# Refining a nanobody against a PqqD family protein

The target is a PqqD family protein from unclassified Bacteroidota.

Target sequence: MDKKYVRKKELLSSRMDNEIVMMHPESGKYFALNPVASRIWDLLETPHNLNELIEKLLKEFDVSEETCCKEVSAFLKEMSEKKLVVISEQG

Starting nanobody, numbered sequentially like the target: QVQLQESGGGLVQAGGSLRLSCAASGRTYGLNLMGWFRQAPGKEREFVAAVFVRSGSTYNADSVKGRFTISRDNAKNTVSLQMNSLKPEDTAVYYCAASGKMFTDLDNMQYWGQGTQVTVSS

The two are predicted to dock like this:
């Protein structure tokens, strides 16, 4: 089974239209999410693997599959490195 | 390849107002976030305000809420910061910054201007 990603619940966030500004409470650092990233953030309230995210995003945004896969993968990698998203093992 | 140029800085008395402007040029079509930061001598650079380019939504740091207003001219790729009720502690170099990333760490924006000095005298 592919690994699934899920967002951490402890983050402080403000939603502005389709964008999010959030703060990591321990570091006090701020992050901004554009509409696509904000949608991924919403989906990750529950565990999703990469393919599930891409399928949903391609239905909602005008983007090629190649671009979507590249950008979503890079986004998830960065979010995991900053400890904003974790991997939920399914096994 | 985005260049940012600030203008509008200067010397002003406490209680006064200034309006900063930032012009973006180059490959600006991919930008989604523009904002203002400031750095006082001997201090770390701090976030002031940001605007999402497409929606126009804004977010201000608590330290400037009610006094500073960020706005964007959609036609000109410019962002302004209206600064009212200025205090000596607002004295800093103010930097324009921009990002086209879907996820942006505000401590690490993609593009930065050279800064404009704002000095508020008592």
């Amino acid at each position: 089974m592919d690994k699934k990603y899920v967002r951490k619940k402890e983050l402080l966030s403000s939603r502005m239209d389709n964008e999010i500004v959030m703060m990591h409470p321990e570091s006090g650092k701020y992050f901004a999410l554009n509409p696509v990233a904000s949608r991924i953030w919403d989906l990750l309230e529950t565990p999703h693997n990469l393919n599930e995210l891409i399928e949903k995003l391609l239905k909602e945004f005008d983007v090629s599959e190649e671009t979507c896969c590249k950008e979503v993968s890079a986004f998830l990698k960065e979010m995991s490195e900053k400890k904003l998203v974790v991997i939920s093992e399914q096994g | 390849q985005v260049q940012l140029q600030e203008s509008g800085g200067g010397l002003v008395q406490a209680g006064g107002s200034l309006r900063l402007s930032c012009a973006a040029s180059g490959r600006t079509y991919g930008l989604n976030l523009m904002g203002w930061f400031r750095q006082a001598p001997g201090k770390e650079r701090e976030f002031v305000a940001a605007v999402f380019v497409r929606s126009g939504s804004t977010y201000n740091a608590d330290s400037v809420k009610g006094r500073f207003t960020i706005s964007r001219d959609n036609a000109k790729n410019t962002v302004s910061l209206q600064m009212n009720s200025l205090k000596p502690e607002d004295t800093a170099v103010y930097y324009c910054a921009a990002s086209g990333k879907m996820f942006t760490d505000l401590d690490n924006m993609q593009y930065w201007g050279q800064g404009t000095q704002v000095t508020v005298s008592s």

All structures and binding effects described here were computed, not measured.

## Trial 1: L33M + S55W

In the binder, L33 of CDR1 grazed target A32, and S55 of CDR2 hydrogen-bonded to target E19. Predicted binding was greatly reduced, so the starting design remained the template, the best design so far.

M33 found no lasting contact. W55 spread across target R15, M16, E19, I20 and V21 but lost the hydrogen bond, while binder Y59 left target M16. The added surface may not have repaid those losses.

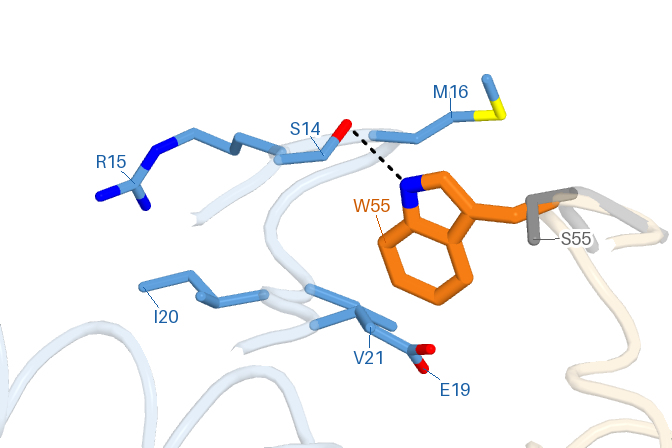
S55W near target R15, M16 and E19, with the old binder overlaid on the new pose, the old side chain gray, the new one orange and target residues blue. Here and below, any dashes link polar atoms that lie close in one sampled model; only those that persist from model to model count as bonds in the text.

## Trial 2: S55D + D105N

Binder S55 bonded to target E19, while D105 in CDR3 lay against target F31 and formed a salt bridge with K82. The pair was predicted to be strongly deleterious and was dropped.

No reliable pose emerged. Plausibly, D55 set a negative charge against target E19, while neutral N105 gave up the attraction to K82.

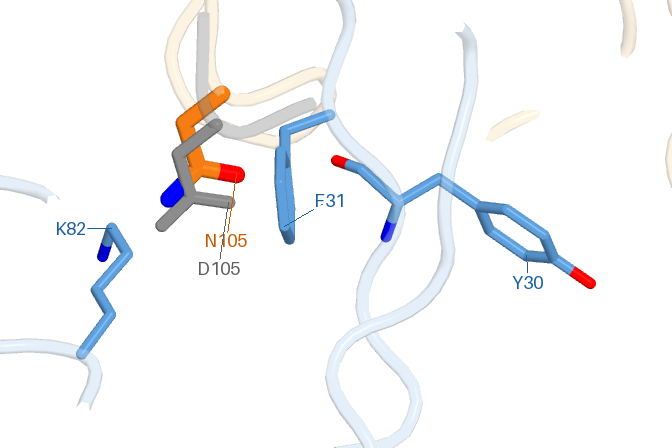
D105N with target Y30, F31 and K82.

## Trial 3: T104R + L106Y

In CDR3, binder T104 and L106 made backbone hydrogen bonds with target A32 and Y30, respectively, and L106 also rested against Y30. The variant badly underperformed the template in silico.

Its placement on the target was uncertain. Backbone pairing with a target strand requires a close approach, which two larger side chains may have obstructed.

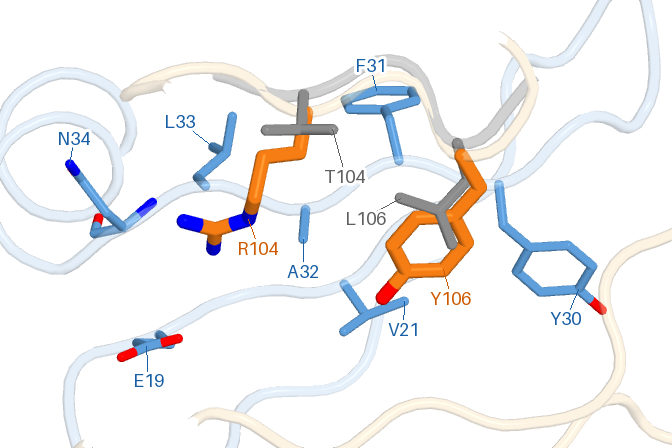
T104R + L106Y with target Y30, F31 and A32.

## Trial 4: S57N + G100T

Binder S57 in CDR2 only brushed target M16, D17 and E19, and G100 in CDR3 had no steady contact. Predicted affinity was higher, and both swaps entered the template.

N57 lay against target M16 and hydrogen-bonded to its backbone, as well as to D17 and E19. Binder F52 also gained contact with target L33. Asparagine's longer reach and its amide, both donor and acceptor, probably suited this acidic patch. T100 made no stable contact but could have helped by stiffening its loop.

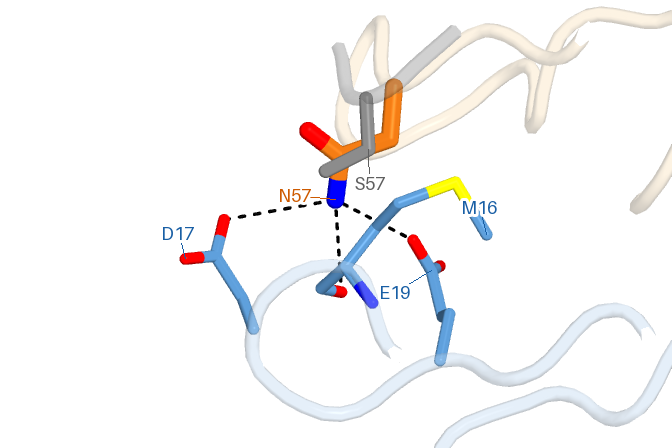
S57N with target M16, D17 and E19.

## Trial 5: G30S + N32E

Both binder positions lie in CDR1, where G30 had no regular partner and N32 skimmed target N34. These swaps were predicted to be beneficial and were carried forward.

E32 settled against target N34 and hydrogen-bonded to it, while S30 remained uninvolved. A longer side chain ending in a good acceptor for the target's amide is a plausible explanation, although neither swap was tested alone.

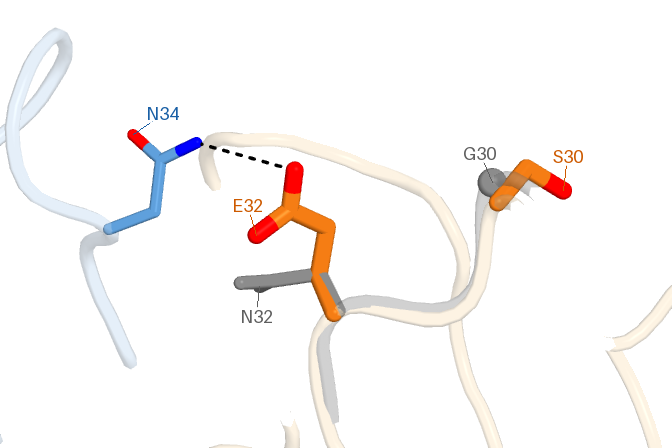
N32E + G30S with target N34.

## Trial 6: F52K + T104L

Binder F52 in CDR2 covered target E19, V21, A32 and L33, and T104 paired with the backbone of target A32. Predicted affinity was far lower, and the template stood.

The complex could not be modelled with confidence. Although lysine might seem a match for target E19, the rest of this patch is nonpolar and probably a poor home for a charge. Leucine also added bulk beside the backbone pairing.

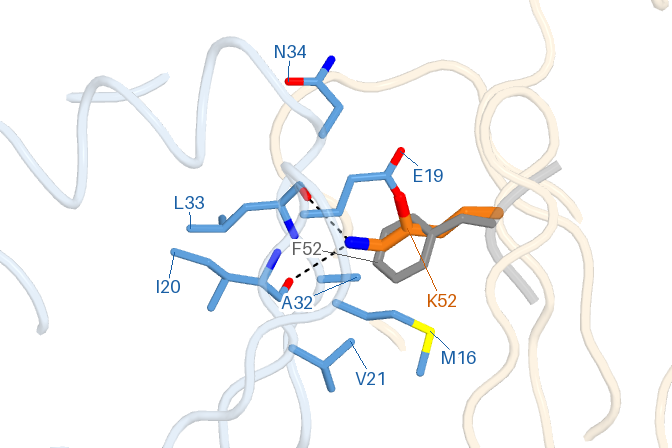
F52K with target E19, V21, A32 and L33.

## Trial 7: E32S + F103P

Binder E32 bonded to target N34. F103 in CDR3 occupied a largely hydrophobic pocket formed by target F31, L33, F75, E78, M79, K82 and L84. The swaps were predicted to weaken binding sharply and were discarded.

S32 no longer reached the target, and P103 retained only target F75, E78 and M79. Its neighbor, binder M102, lost a backbone hydrogen bond to target N34, and binder D105 sat near the like-charged target E78. Proline's constrained backbone may have distorted the loop.

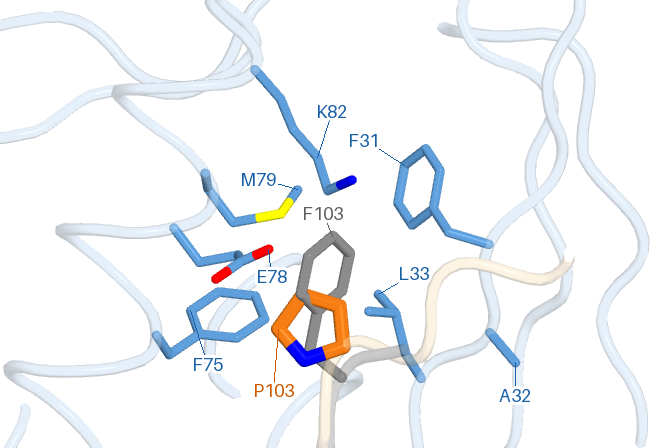
F103P with target F31, F75, E78, M79 and K82.

## Trial 8: F52T + D105S

Binder F52 covered the patch around target V21, and D105 was salt-bridged to target K82. In silico, the variant underperformed by a wide margin, leaving the template in place.

T52 hydrogen-bonded to target E19 but abandoned V21, A32 and L33. S105 kept target F31 and lost K82, while binder F47 and Y59 both left target Y30. The new hydrogen bond was probably poor compensation for the lost nonpolar cover and salt bridge.

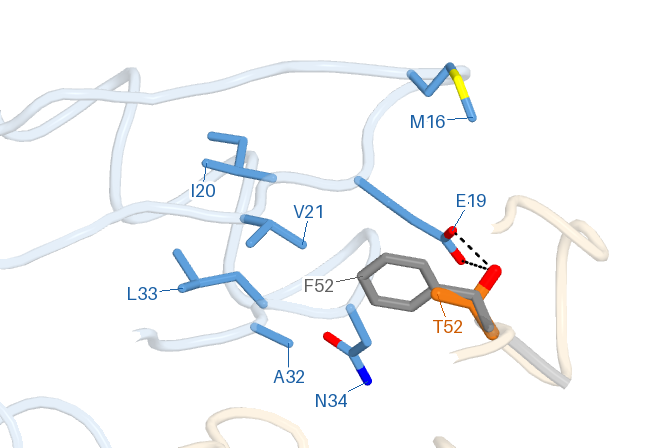
F52T with target E19, V21, A32 and L33.

## Trial 9: F52V + L106Y

Binder F52 spanned target E19, V21, A32 and L33, while L106 held target Y30 through backbone and side chain. Predicted binding was much reduced, and neither swap was kept.

V52 reached only target E19, suggesting that hydrophobicity without size is insufficient here. Y106 kept the backbone bond and extended to target F31 and A32. However, binder Y59 lost target Y30, and N57 lost its bond to the target M16 backbone.

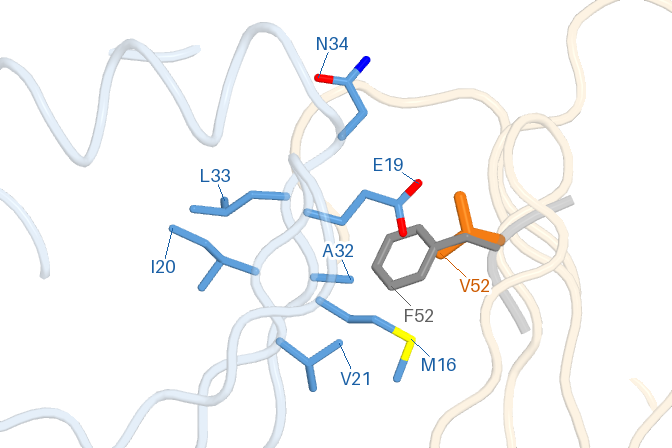
F52V with target E19, V21, A32 and L33.

## Trial 10: V53W + F103I

Binder V53 in CDR2 had no consistent target contact, whereas F103 filled the pocket around target F75 and M79. The pair was predicted to strengthen binding and became part of the template.

W53 also lacked a steady contact. I103 kept target L33, F75, E78 and M79 but relinquished F31, K82 and L84. Binder F52 shifted from target L33 to M16, and binder D107 drew against target K29, while D105 approached the like-charged target E78. These mixed changes do not explain the gain, but the pocket appears not to require an aromatic ring.

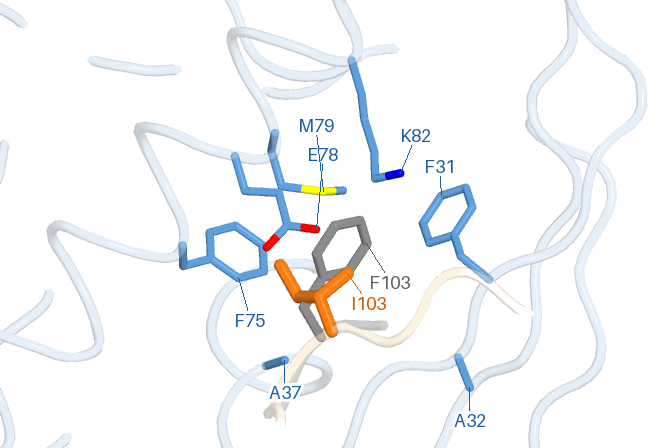
F103I with target F31, F75, E78, M79 and K82.

## Trial 11: S55T + D105T

Binder S55 bonded to target E19. D105 bridged to target K82 but also lay close to the negative E78. The combination was predicted to be highly deleterious and was set aside.

T55 preserved the bond to E19. T105 touched target F31, E78 and K82, replacing the repulsion from E78 with a hydrogen bond but losing the salt bridge. That bridge may have outweighed the repulsion, though threonine's extra methyl at position 55 could also have been costly.

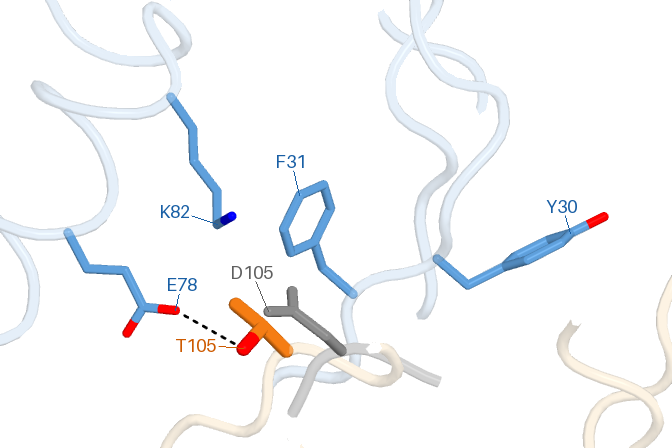
D105T with target F31, E78 and K82.

## Trial 12: T104V + D107Q

Binder T104 paired with the backbone of target A32, and D107 in CDR3 formed a salt bridge with target K29. Predicted affinity was much lower, so the template was retained.

V104 kept the backbone bond, and Q107 still touched K29 but without a complementary charge. Losing that salt bridge is the most visible explanation, although threonine's hydroxyl may also have mattered.

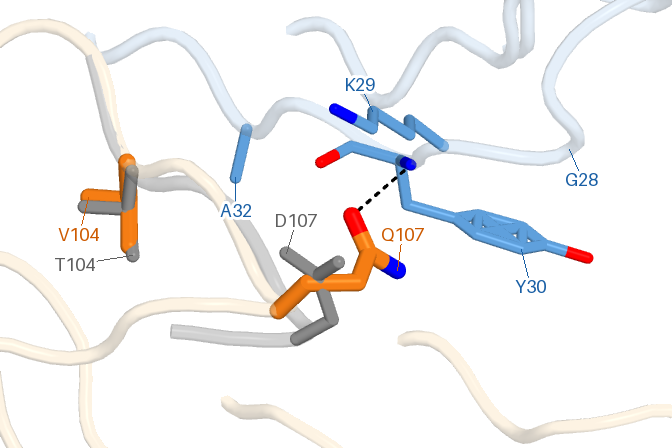
T104V + D107Q with target K29, Y30 and A32.

## Trial 13: Y59V + T104V

Binder Y59 in CDR2 lay across target S14, V21 and Y30, and T104 bonded to the target A32 backbone. Predicted binding was reduced, and the swaps were not adopted.

V59 touched target M16 and V21 but missed S14 and Y30, probably for lack of tyrosine's reach. V104 again kept its backbone bond. Since trial 12 shared T104V and fared worse, D107Q appears costlier than Y59V.

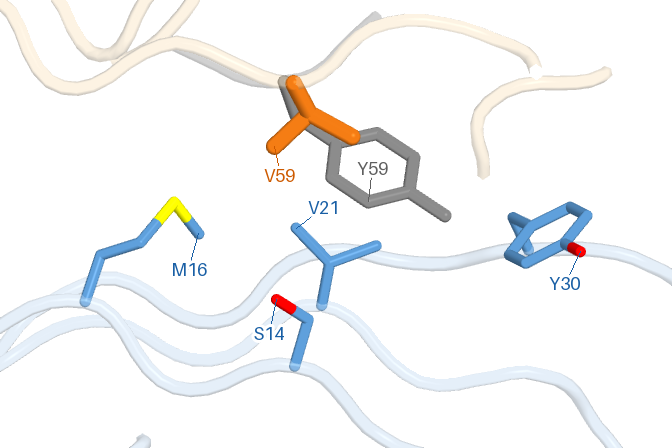
Y59V with target S14, M16, V21 and Y30.

## Trial 14: E32L + L106A

Binder E32 hydrogen-bonded to target N34, and L106 leaned on target Y30 alongside their backbone bond. The variant fell far short of the template in silico and was dropped.

No dependable binding arrangement was found. Leucine's side chain cannot hydrogen-bond to N34, and alanine would cover little of Y30's ring, so either loss could have contributed.

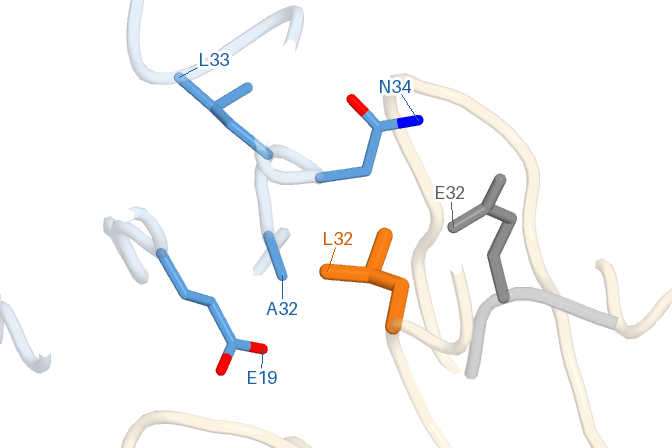
E32L with target A32, L33 and N34.

## Trial 15: S55Q + L106Y

Binder S55 bonded to target E19, while L106 sat against target Y30. Together the swaps were predicted to weaken binding greatly, and the template was unchanged.

Q55 touched E19 without hydrogen-bonding. Y106 kept its backbone bond and added target A32, but binder Y59 lost target S14 and Y30, and F52 lost target M16. Y59 also left Y30 in trial 9, suggesting that a tyrosine at 106 crowds it out.

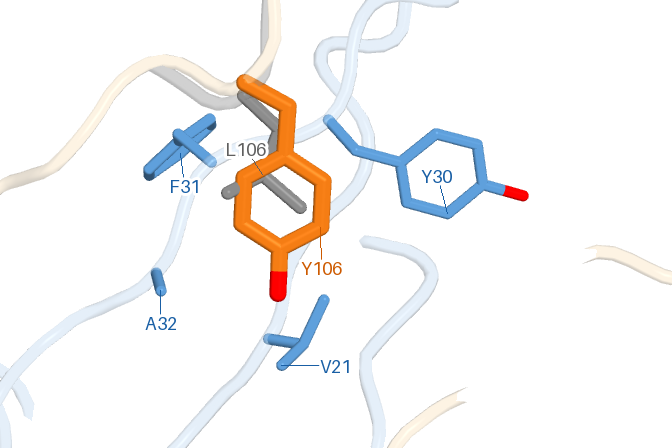
L106Y with target V21, Y30, F31 and A32.

## Trial 16: E32D + D107N

Binder E32 bonded to target N34, and D107 paired with the positive charge of target K29. Predicted affinity was substantially lower, and both swaps were rejected.

D32 preserved the hydrogen bond, but N107 only grazed target K29 and Y30. Binder D105 also lost its salt bridge to target K82, and Y59 lost target S14. Forfeiting both salt bridges probably hurt, though the shorter acid at position 32 may have played a part.

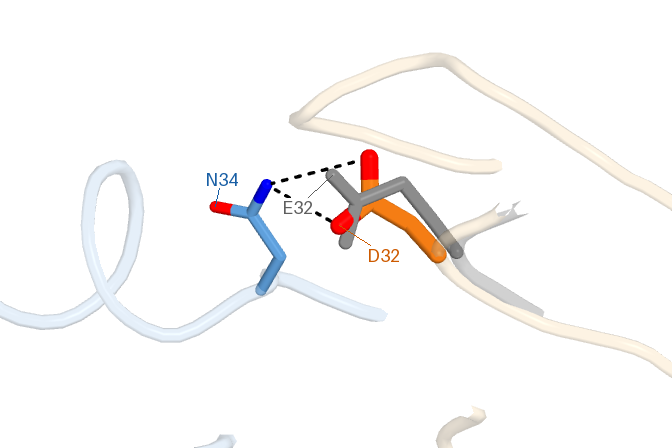
E32D with target N34.

## The resulting design

The best design combined G30S + N32E + V53W + S57N + G100T + F103I, from trials 4, 5 and 10. It far outperformed the starting nanobody in silico, and its interface was predicted with confidence.

Final sequence: QVQLQESGGGLVQAGGSLRLSCAASGRTYSLELMGWFRQAPGKEREFVAAVFWRSGNTYNADSVKGRFTISRDNAKNTVSLQMNSLKPEDTAVYYCAASTKMITDLDNMQYWGQGTQVTVSS

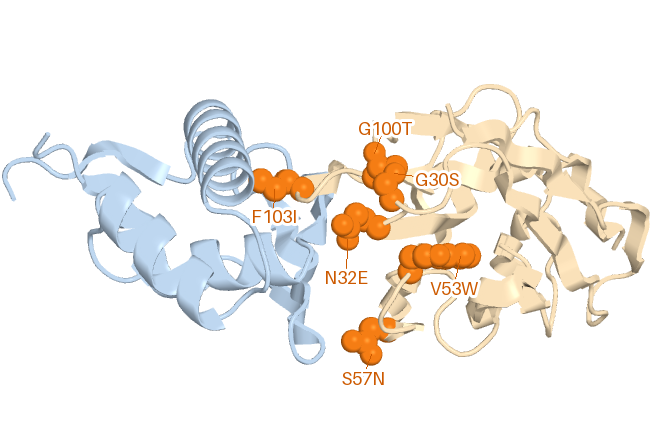
The whole final complex, with the target pale blue, the binder pale orange and side chains that differ from the start as orange spheres.

## What the predictions favor

Because swaps came in pairs, individual preferences remain inferences. The predictions favor a CDR3 whose M102, T104 and L106 make backbone hydrogen bonds with target N34, A32 and Y30. Methionine at 102 also covers target V36, A37 and E71, and a sizeable hydrophobe at 103, isoleucine or phenylalanine, fills the pocket by target L33, F75 and M79. Complementary charges surround this core: binder K101 faces target E78, D105 faces K82, and D107 faces K29.

In CDR2, the predictions favor aromatics at 52 and 59 over the target surface around V21, a small serine at 55 for target E19, and asparagine at 57 for target M16 and E19. In CDR1, they favor glutamate at 32 for target N34. Binder S30, W53 and T100 have no clear interface role.

On this computed evidence, avoid neutralizing binder D105 or D107, shrinking the aromatics at 52 or 59, enlarging or charging S55, placing proline at 103, or replacing T104 or L106, where even variants that kept the backbone bonds were predicted to bind less well.